# Antibody swaps against a UPF0033 domain

The surface this antibody covers is mostly beta sheet: a strand of mixed hydrophobic and polar side chains, its neighbouring strands, a loop and part of a helix. It belongs to a UPF0033 domain-containing protein from Swaminathania salitolerans. All structures and binding outcomes here are computed, not measured.

Target: MHTVDITQQTCPMTTVYVRLALDRTPVAQTLEIVLKGKEPHDNVIRLLKTLQQEIVQEAVLDEQELLYRIIVNKS

Starting antibody Fv: VH: DVQLVESGGGLVQPGGSRKLSCAASGFTFGKDEMHWVRQAPEMGLEWVAYINDDGSIKYYGDTVKGRFTISRDNPKNTLFLQMTSLRSEDTAMYYCARDYYHGGRDTGALGYWGQGTSVTVSS VL: NIMLTQSPSSLAVSAGERVTMSCKSTQSLLIKILGKNALAWYQQKPGQSPKLLIYWASTRASGVPDRFTGSGSGTDFTLTINSVQPEDLAVYYCHQSFIKQTFGGGTKLEIK

Here is the predicted structure of the unmutated complex.
């Protein structure tokens, strides 16, 4: 499973890096996305839905630091 | 304290539909991740579905994907499971469950469980 | 899909004995950014709902007695009960939340 860590990125670069990681992920393989912030989280979720990607895990790794983990099954 | 009460079970025919409810109290419902988990008679646990705090993210176990829909009504503190195209293998006790947090971190473990509601799919 | 295999499927011991049971995953459950394994253990007594015992492989949930100890990392995990009590009669399940959710098949513990 490949991981893209965008915790040090701000919008719009967060969605740019996620798109790049998705492009490099083979179909039927999983991509782990780790990110910080409510706005990056919402933007990444919106991007994944627009690209019709299946979200198969979401976790709030730290509520105060707004750290999120999202797992995508590449479609 | 935290209380989860499932309802809406009963006997249903194959191919039928049923909507389960889970009434939540003792916590801020709209900020928690919720699940449905089922247990067939004398069998192990099977995870069914997940929904995040605002309902924007949902995902399902492979055996129910496409037939079941998880939803929530946060103002009414209620979680739902809409079941359609029911099969005999869907016969089970259905539990709602809430994620366990430690120090503001979602552990991914299921810390709170209801008592369950029974669904029987039979001719 | 991540599969969890529990062993043994059942066992019977006398009160006061030490019990170990195994949970093996088909892939690592380590969430690297946290340094935590997405593995939990549950106790289900006859006629009851499951109860959380252990999360992050080795952390006891609130109110769980010290005799319950979780260990392991990656793919191999163990639940230990150091001095089994009569009220520990239950089925024990492991559970992963690394990708979706999966439960093991359970280990049934009986007290002689």
């Amino acid at each position: 499973m490949h991981t893209v860590d965008i915790t040090q990125q701000t919008c719009p670069m967060t969605t740019v890096y996620v798109r790049l990681a998705l492009d490099r992920t083979p179909v039927a393989q999983t991509l782990e996305i780790v990110l910080k912030g409510k706005e990056p989280h919402d933007n990444v979720i919106r991007l994944l839905k627009t690209l019709q990607q299946e979200i198969v895990q979401e976790a709030v790794l730290d509520e105060q630091e707004l750290l999120y983990r999202i797992i995508v099954n590449k479609s | 304290d935290v209380q989860l009460v499932e309802s809406g079970g009963g006997l249903v025919q194959p191919g039928g539909s049923r909507k389960l409810s889970c009434a939540a109290s003792g916590f801020t419902f709209g900020k928690d991740e919720m699940h449905w988990v089922r247990q067939a008679p004398e069998m192990g646990l099977e995870w069914v579905a997940y929904i995040n705090d605002d309902g924007s993210i949902k995902y399902y176990g492979d055996t129910v994907k496409g037939r079941f829909t998880i939803s929530r009504d946060n103002p009414k503190n209620t979680l739902f499971l809409q079941m359609t195209s029911l099969r005999s293998e869907d016969t089970a006790m259905y539990y709602c469950a809430r994620d366990y947090y430690h120090g503001g971190r979602d552990t991914g473990a299921l810390g709170y469980w209801g008592q369950g509601t029974s669904v029987t799919v039979s001719s | 899909n991540i599969m969890l295999t529990q062993s043994p499927s059942s066992l019977a011991v006398s009160a006061g004995e030490r019990v170990t049971m195994s949970c093996k995953s088909t892939q690592s459950l380590l969430i690297k950014i946290l340094g935590k394994n997405a593995l939990a253990w549950y106790q289900q007594k006859p006629g009851q709902s499951p109860k959380l015992l252990i999360y992050w492989a080795s952390t006891r949930a609130s109110g769980v007695p010290d005799r319950f100890t979780g260990s392991g990392s990656g793919t191999d995990f163990t639940l230990t009960i150091n001095s089994v009590q009569p009220e520990d009669l239950a089925v024990y399940y492991c559970h992963q939340s690394f990708i979706k959710q999966t439960f093991g098949g359970g280990t049934k513990l009986e007290i002689k």

H: and L: mark the antibody's heavy and light chains, each numbered sequentially, and residues without a prefix are the target's. Each step is compared with the working design, the best so far.

Step 1. True or false: H:Asp106Asn/H:Gly108Leu strengthens binding. Prediction: true, binding improves, and both CDR-H3 swaps enter the working design. H:Asp106 touched Val60 and made a backbone hydrogen bond with it, whereas the asparagine bonds to Leu61's backbone. H:Leu108 rests against Leu61 where glycine had no steady contact, and H:Tyr101 gains Glu63, though hydrogen bonds to Gln57 are lost. Covering Leu61 with a hydrophobic side chain plausibly helps, but neither swap is tested alone.

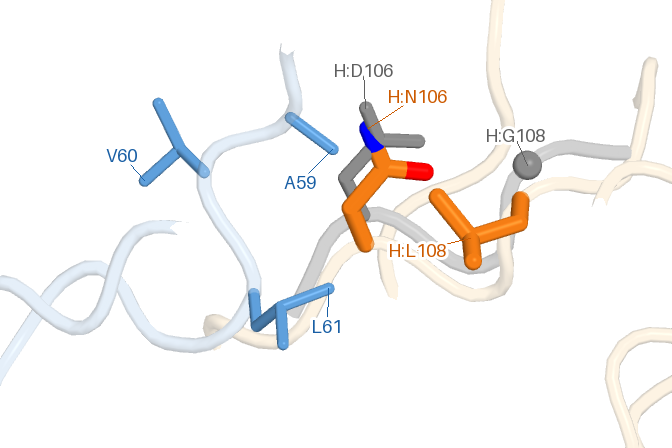
H:Asp106Asn/H:Gly108Leu beside Ala59, Val60 and Leu61, with old side chains gray, new ones orange and target residues blue. In every panel, a dashed line is a polar contact in that particular model; the text counts only contacts that most of the models share.

Step 2. Can H:Tyr101Phe/H:Leu108Arg be regarded as beneficial? Prediction: no, it is severely detrimental. The old CDR-H3 residues lay against Glu63 and Leu61. The variant cannot be placed reliably on the target, so its contacts are unknown. Removing a hydroxyl near Glu63 or bringing charge to Leu61 could each be costly.

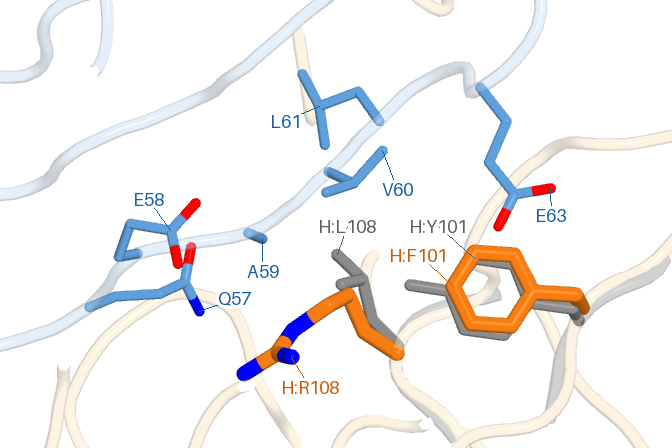
H:Tyr101Phe/H:Leu108Arg with target residues Gln57 to Leu61 and Glu63.

Step 3. Claim: H:Asn52Lys/H:Leu108Glu binds about as well as the working design. True or false? Prediction: false, it binds worse. In CDR-H2, H:Asn52 only grazed Glu58, and lysine forms a salt bridge with it. H:Glu108 hydrogen-bonds to Gln57 and touches Ala59 but gives up Leu61. The new polar contacts may not repay that lost hydrophobic cover.

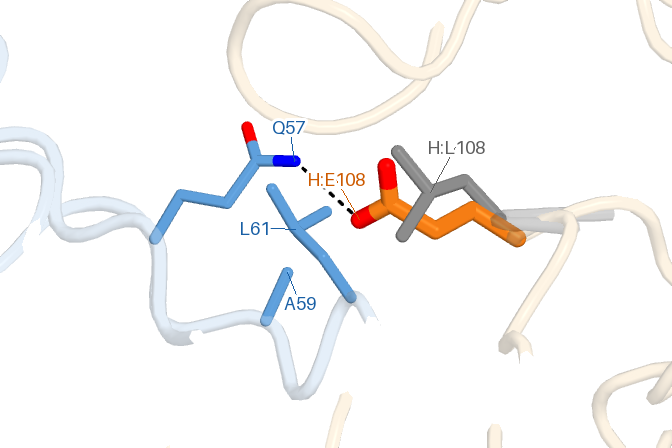
H:Leu108Glu with Gln57, Ala59 and Leu61.

Step 4. True or false: H:Tyr59Lys/L:Leu34Val tightens binding. Prediction: false, binding is essentially unchanged, so the working design stays. In CDR-H2, tyrosine lay across Val56 and Gln57, while lysine touches Ile55 and hydrogen-bonds to its backbone. In CDR-L1, the shorter valine hardly reaches Leu61, which H:Asn106 now contacts. Gains and losses may cancel.

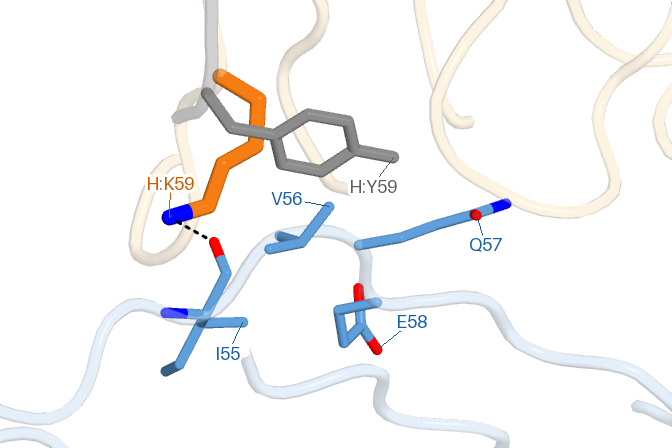
H:Tyr59Lys with Ile55, Val56, Gln57 and Glu58.

Step 5. Is H:Glu33Trp/H:Tyr59Met beneficial for engaging the target? Prediction: no, it is detrimental. CDR-H1's glutamate only brushed Val60, whereas tryptophan spreads over Glu58, Ala59 and Val60. Methionine keeps tyrosine's contacts with Val56 and Gln57. However, H:Tyr50 loses its hydrogen bond to Glu58, perhaps because the bulky ring crowds it.

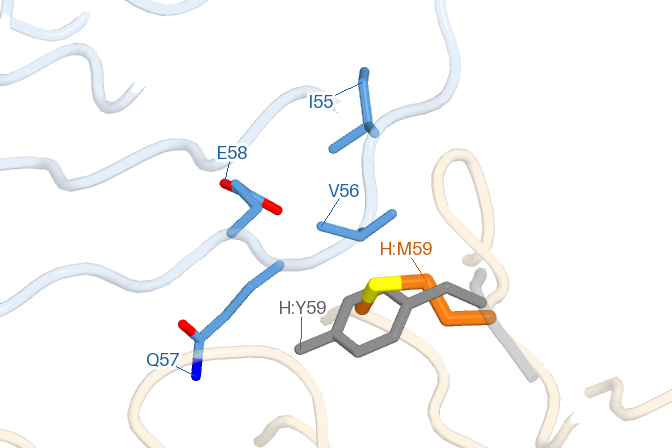
H:Tyr59Met with Ile55, Val56, Gln57 and Glu58.

Step 6. Claim: L:Phe98Glu and the working design bind about equally. True or false? Prediction: true, and the swap is not kept. This CDR-L3 phenylalanine touched Met1 and Arg69, with a backbone hydrogen bond to the latter. Glutamate makes a salt bridge with Arg69 instead. That sensible charge pairing may be offset elsewhere, as L:Ile99 leaves Ile71, H:Leu108 leaves Leu61, and H:Glu33 nears the like-charged Glu58.

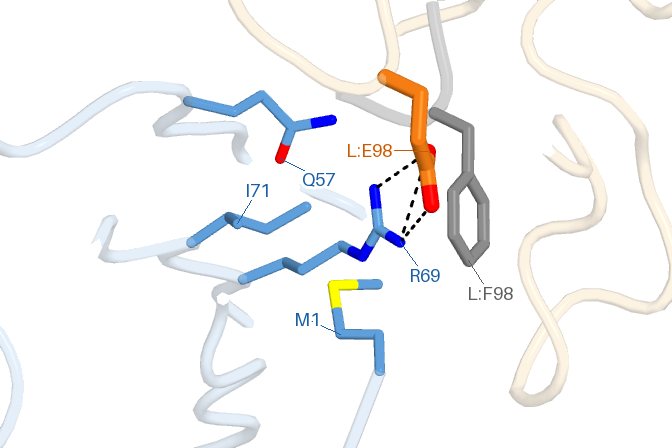
L:Phe98Glu with Met1, Gln57, Arg69 and Ile71.

Step 7. True or false: H:Ile57Val strengthens binding. Prediction: true, binding improves, and the working design takes the swap. Both side chains sit against Ile45 and Glu58, so the local contacts do not explain the gain. Trimming a carbon may let CDR-H2 settle better, since H:Tyr59 recovers its hydrogen bond to Gln57 and L:Ile99 reaches Val56.

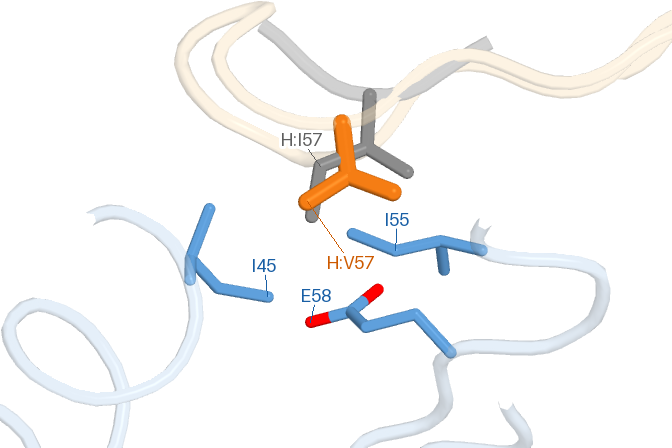
H:Ile57Val with Ile45, Ile55 and Glu58.

Step 8. Does H:Tyr101Gly benefit binding? Prediction: no, it is highly detrimental. Tyrosine leaned on Glu63, and glycine has no lasting contact. H:Asn106 also shifts from Leu61 to Val60. The tyrosine probably both supplies contact surface and braces CDR-H3, which flexible glycine cannot do.

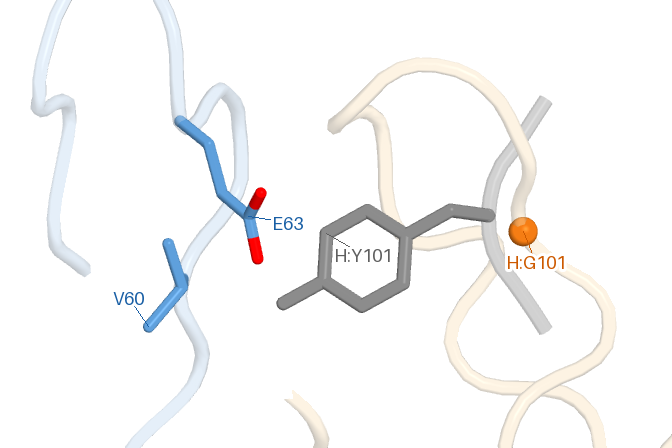
H:Tyr101Gly with Val60 and Glu63.

Step 9. Claim: H:Asp32Tyr/H:Tyr101Phe matches the working design in binding. True or false? Prediction: false, it binds far worse. Position H:32, in CDR-H1, has no steady contact before or after. Phenylalanine loses tyrosine's hold on Glu63, and the H:Gly104–Glu63, H:Arg105–Asp62 and H:Tyr50–Glu58 polar links disappear. Together with step 2, this suggests the hydroxyl matters, although both tests include a second swap.

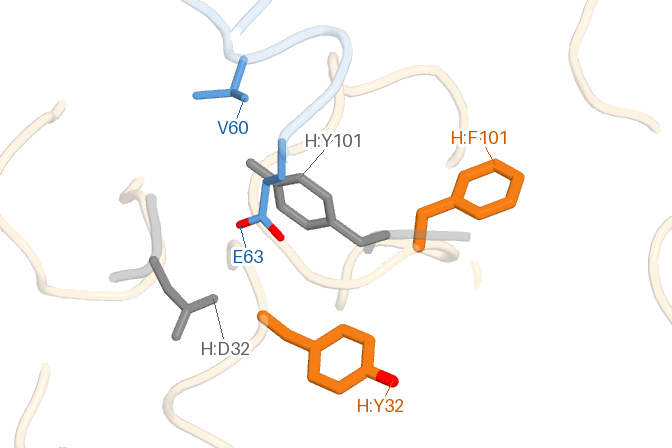
H:Asp32Tyr/H:Tyr101Phe with Val60 and Glu63.

Step 10. True or false: L:Ile99Asp improves binding. Prediction: false, binding gets much weaker. This CDR-L3 isoleucine nestled against Val56 and Ile71, which aspartate only skims, and H:Tyr59 loses its bond to Gln57. A short, charged side chain is likely a poor fit for this hydrophobic patch, where it would shed water without finding a partner.

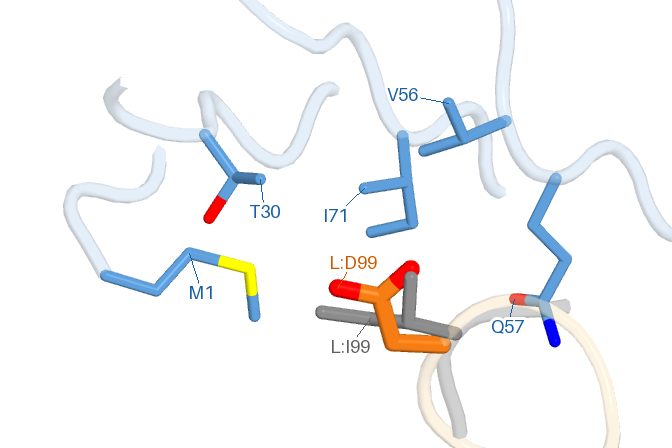
L:Ile99Asp with Met1, Thr30, Val56, Gln57 and Ile71.

Step 11. Can H:Asp54Leu be counted as beneficial? Prediction: no, it is inconsequential and is left out. Aspartate and leucine alike make only glancing contact with Lys38. In this design the CDR-H2 position seems too peripheral for its charge to matter much.

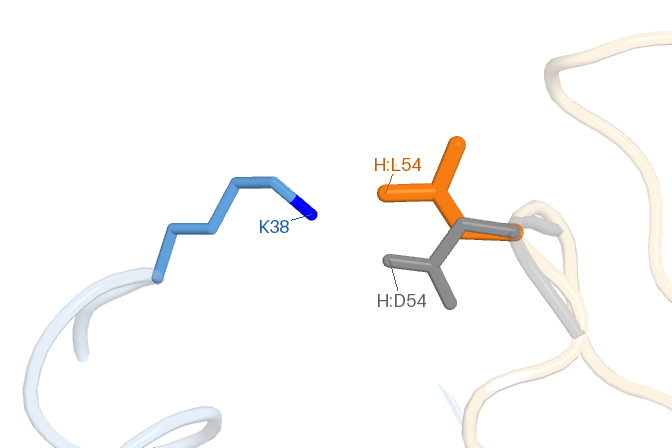
H:Asp54Leu with Lys38.

Step 12. Claim: H:Tyr59Leu/L:Lys100Val binds about as well as the working design. True or false? Prediction: false, it binds better, and both swaps carry forward. Leucine trades tyrosine's Val56 contact and Gln57 hydrogen bond for a fit against Ile55 and Gln57. In CDR-L3, valine loses lysine's backbone bond with Val56 and scarcely touches it. Meanwhile L:Ile99's backbone bonds to Gln57, and H:Glu33 and H:Asn106 engage Val60. The pair may seat the strand better, but credit cannot be divided.

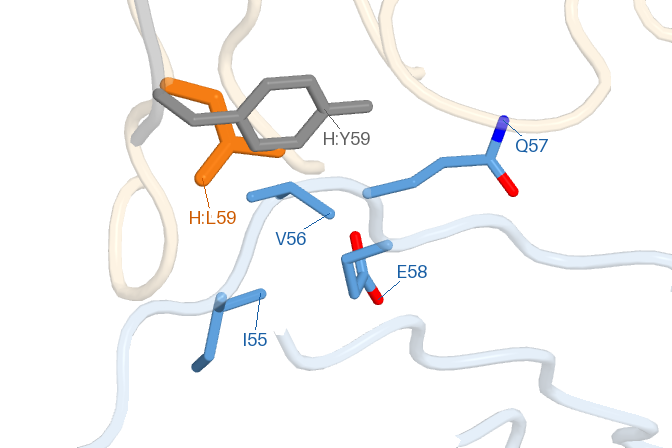
H:Tyr59Leu with Ile55, Val56, Gln57 and Glu58.

Step 13. True or false: H:Leu59Phe/H:Asn106Tyr strengthens binding. Prediction: false, binding gets far weaker. Phenylalanine keeps Gln57 but exchanges Ile55 for Val56. H:Tyr106 touches Val60 without asparagine's hydrogen bonds to the Val60 and Leu61 backbone. The H:Gly104–Glu63 backbone bond and an H:Asp54–Lys38 salt bridge also go. The larger rings may disturb CDR-H3's pairing with the strand.

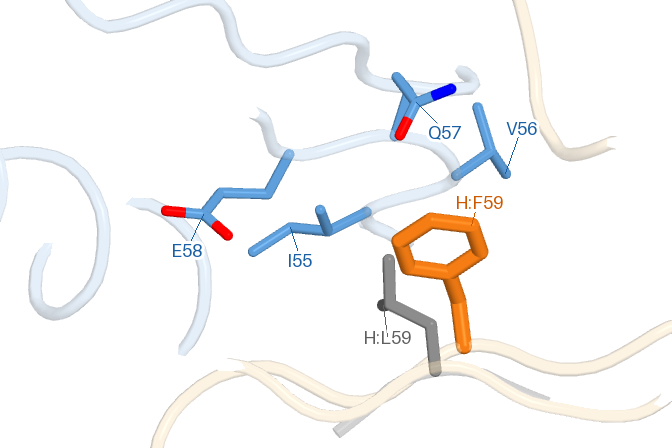
H:Leu59Phe with Ile55, Val56, Gln57 and Glu58.

Step 14. Is H:Asn52Thr/L:Ile33Leu good for target engagement? Prediction: no, it is detrimental. H:Asn52 lightly touched His41 and Glu58, and threonine only brushes Glu58. In CDR-L1, leucine meets Val34 as isoleucine did. H:Val57 loses Glu58 and H:Asn106 gains contact with Val60, but these small shifts do not clearly explain the decline.

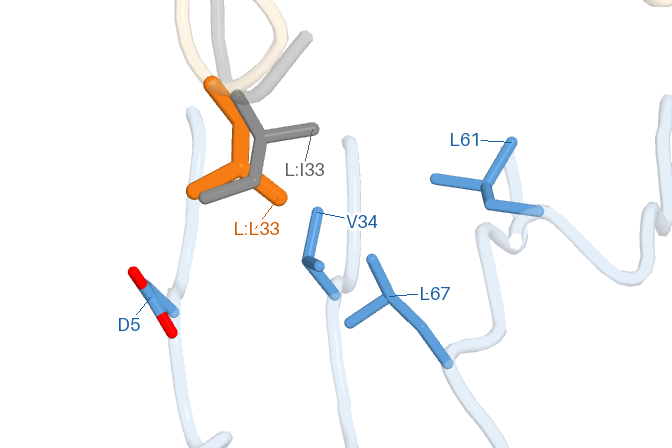
L:Ile33Leu with Asp5, Val34, Leu61 and Leu67.

Step 15. Claim: H:Tyr50Asn/H:Arg105Asn and the working design bind about equally. True or false? Prediction: false, the variant binds much worse. In CDR-H2, H:Tyr50 lay against Glu58 and hydrogen-bonded to its side chain and backbone, while the shorter asparagine makes no steady contact. Position H:105 only grazes Leu61 and Asp62 either way, and H:Glu33 loses Val60. The missing tyrosine is the likelier cause, though it is not isolated.

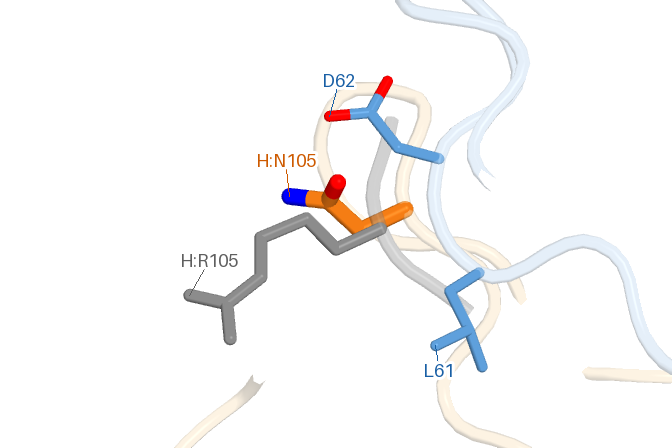
H:Arg105Asn with Leu61 and Asp62.

The best design comes from step 12 and carries H:Ile57Val/H:Tyr59Leu/H:Asp106Asn/H:Gly108Leu/L:Lys100Val. It is predicted to bind far better than the start, with a confidently modelled interface.

Final design: VH: DVQLVESGGGLVQPGGSRKLSCAASGFTFGKDEMHWVRQAPEMGLEWVAYINDDGSVKLYGDTVKGRFTISRDNPKNTLFLQMTSLRSEDTAMYYCARDYYHGGRNTLALGYWGQGTSVTVSS VL: NIMLTQSPSSLAVSAGERVTMSCKSTQSLLIKILGKNALAWYQQKPGQSPKLLIYWASTRASGVPDRFTGSGSGTDFTLTINSVQPEDLAVYYCHQSFIVQTFGGGTKLEIK

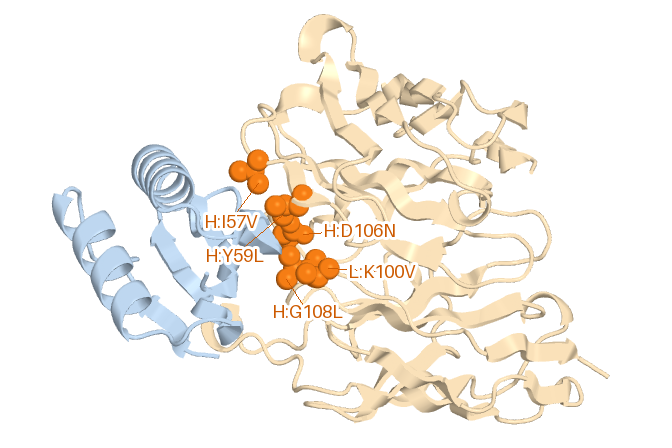
The whole final complex, with the target pale blue, the antibody pale orange and side chains that differ from the start as orange spheres.

The predictions favor a binder that follows the target from Ile55 to Glu63, hydrogen-bonding to its backbone and covering its hydrophobic side chains. They favor tyrosine at H:101 against Glu63 and, less directly, at H:50 against Glu58. Aliphatic residues suit L:99 by Ile71, H:57 by Ile45, H:59 by Ile55 and H:108 by Leu61, while a compact, polar asparagine suits H:106 along the Val60–Leu61 backbone. The evidence is clearest for H:57, H:101 and L:99, each tested alone.

The models are more tolerant at H:54 and L:98, and they do not reward a new salt bridge for its own sake. They argue against aspartate at L:99 and against replacing H:Tyr101. On the weaker evidence of paired swaps, they also disfavor charge at H:108, shortening H:Tyr50 and bulky rings at H:33 or H:106.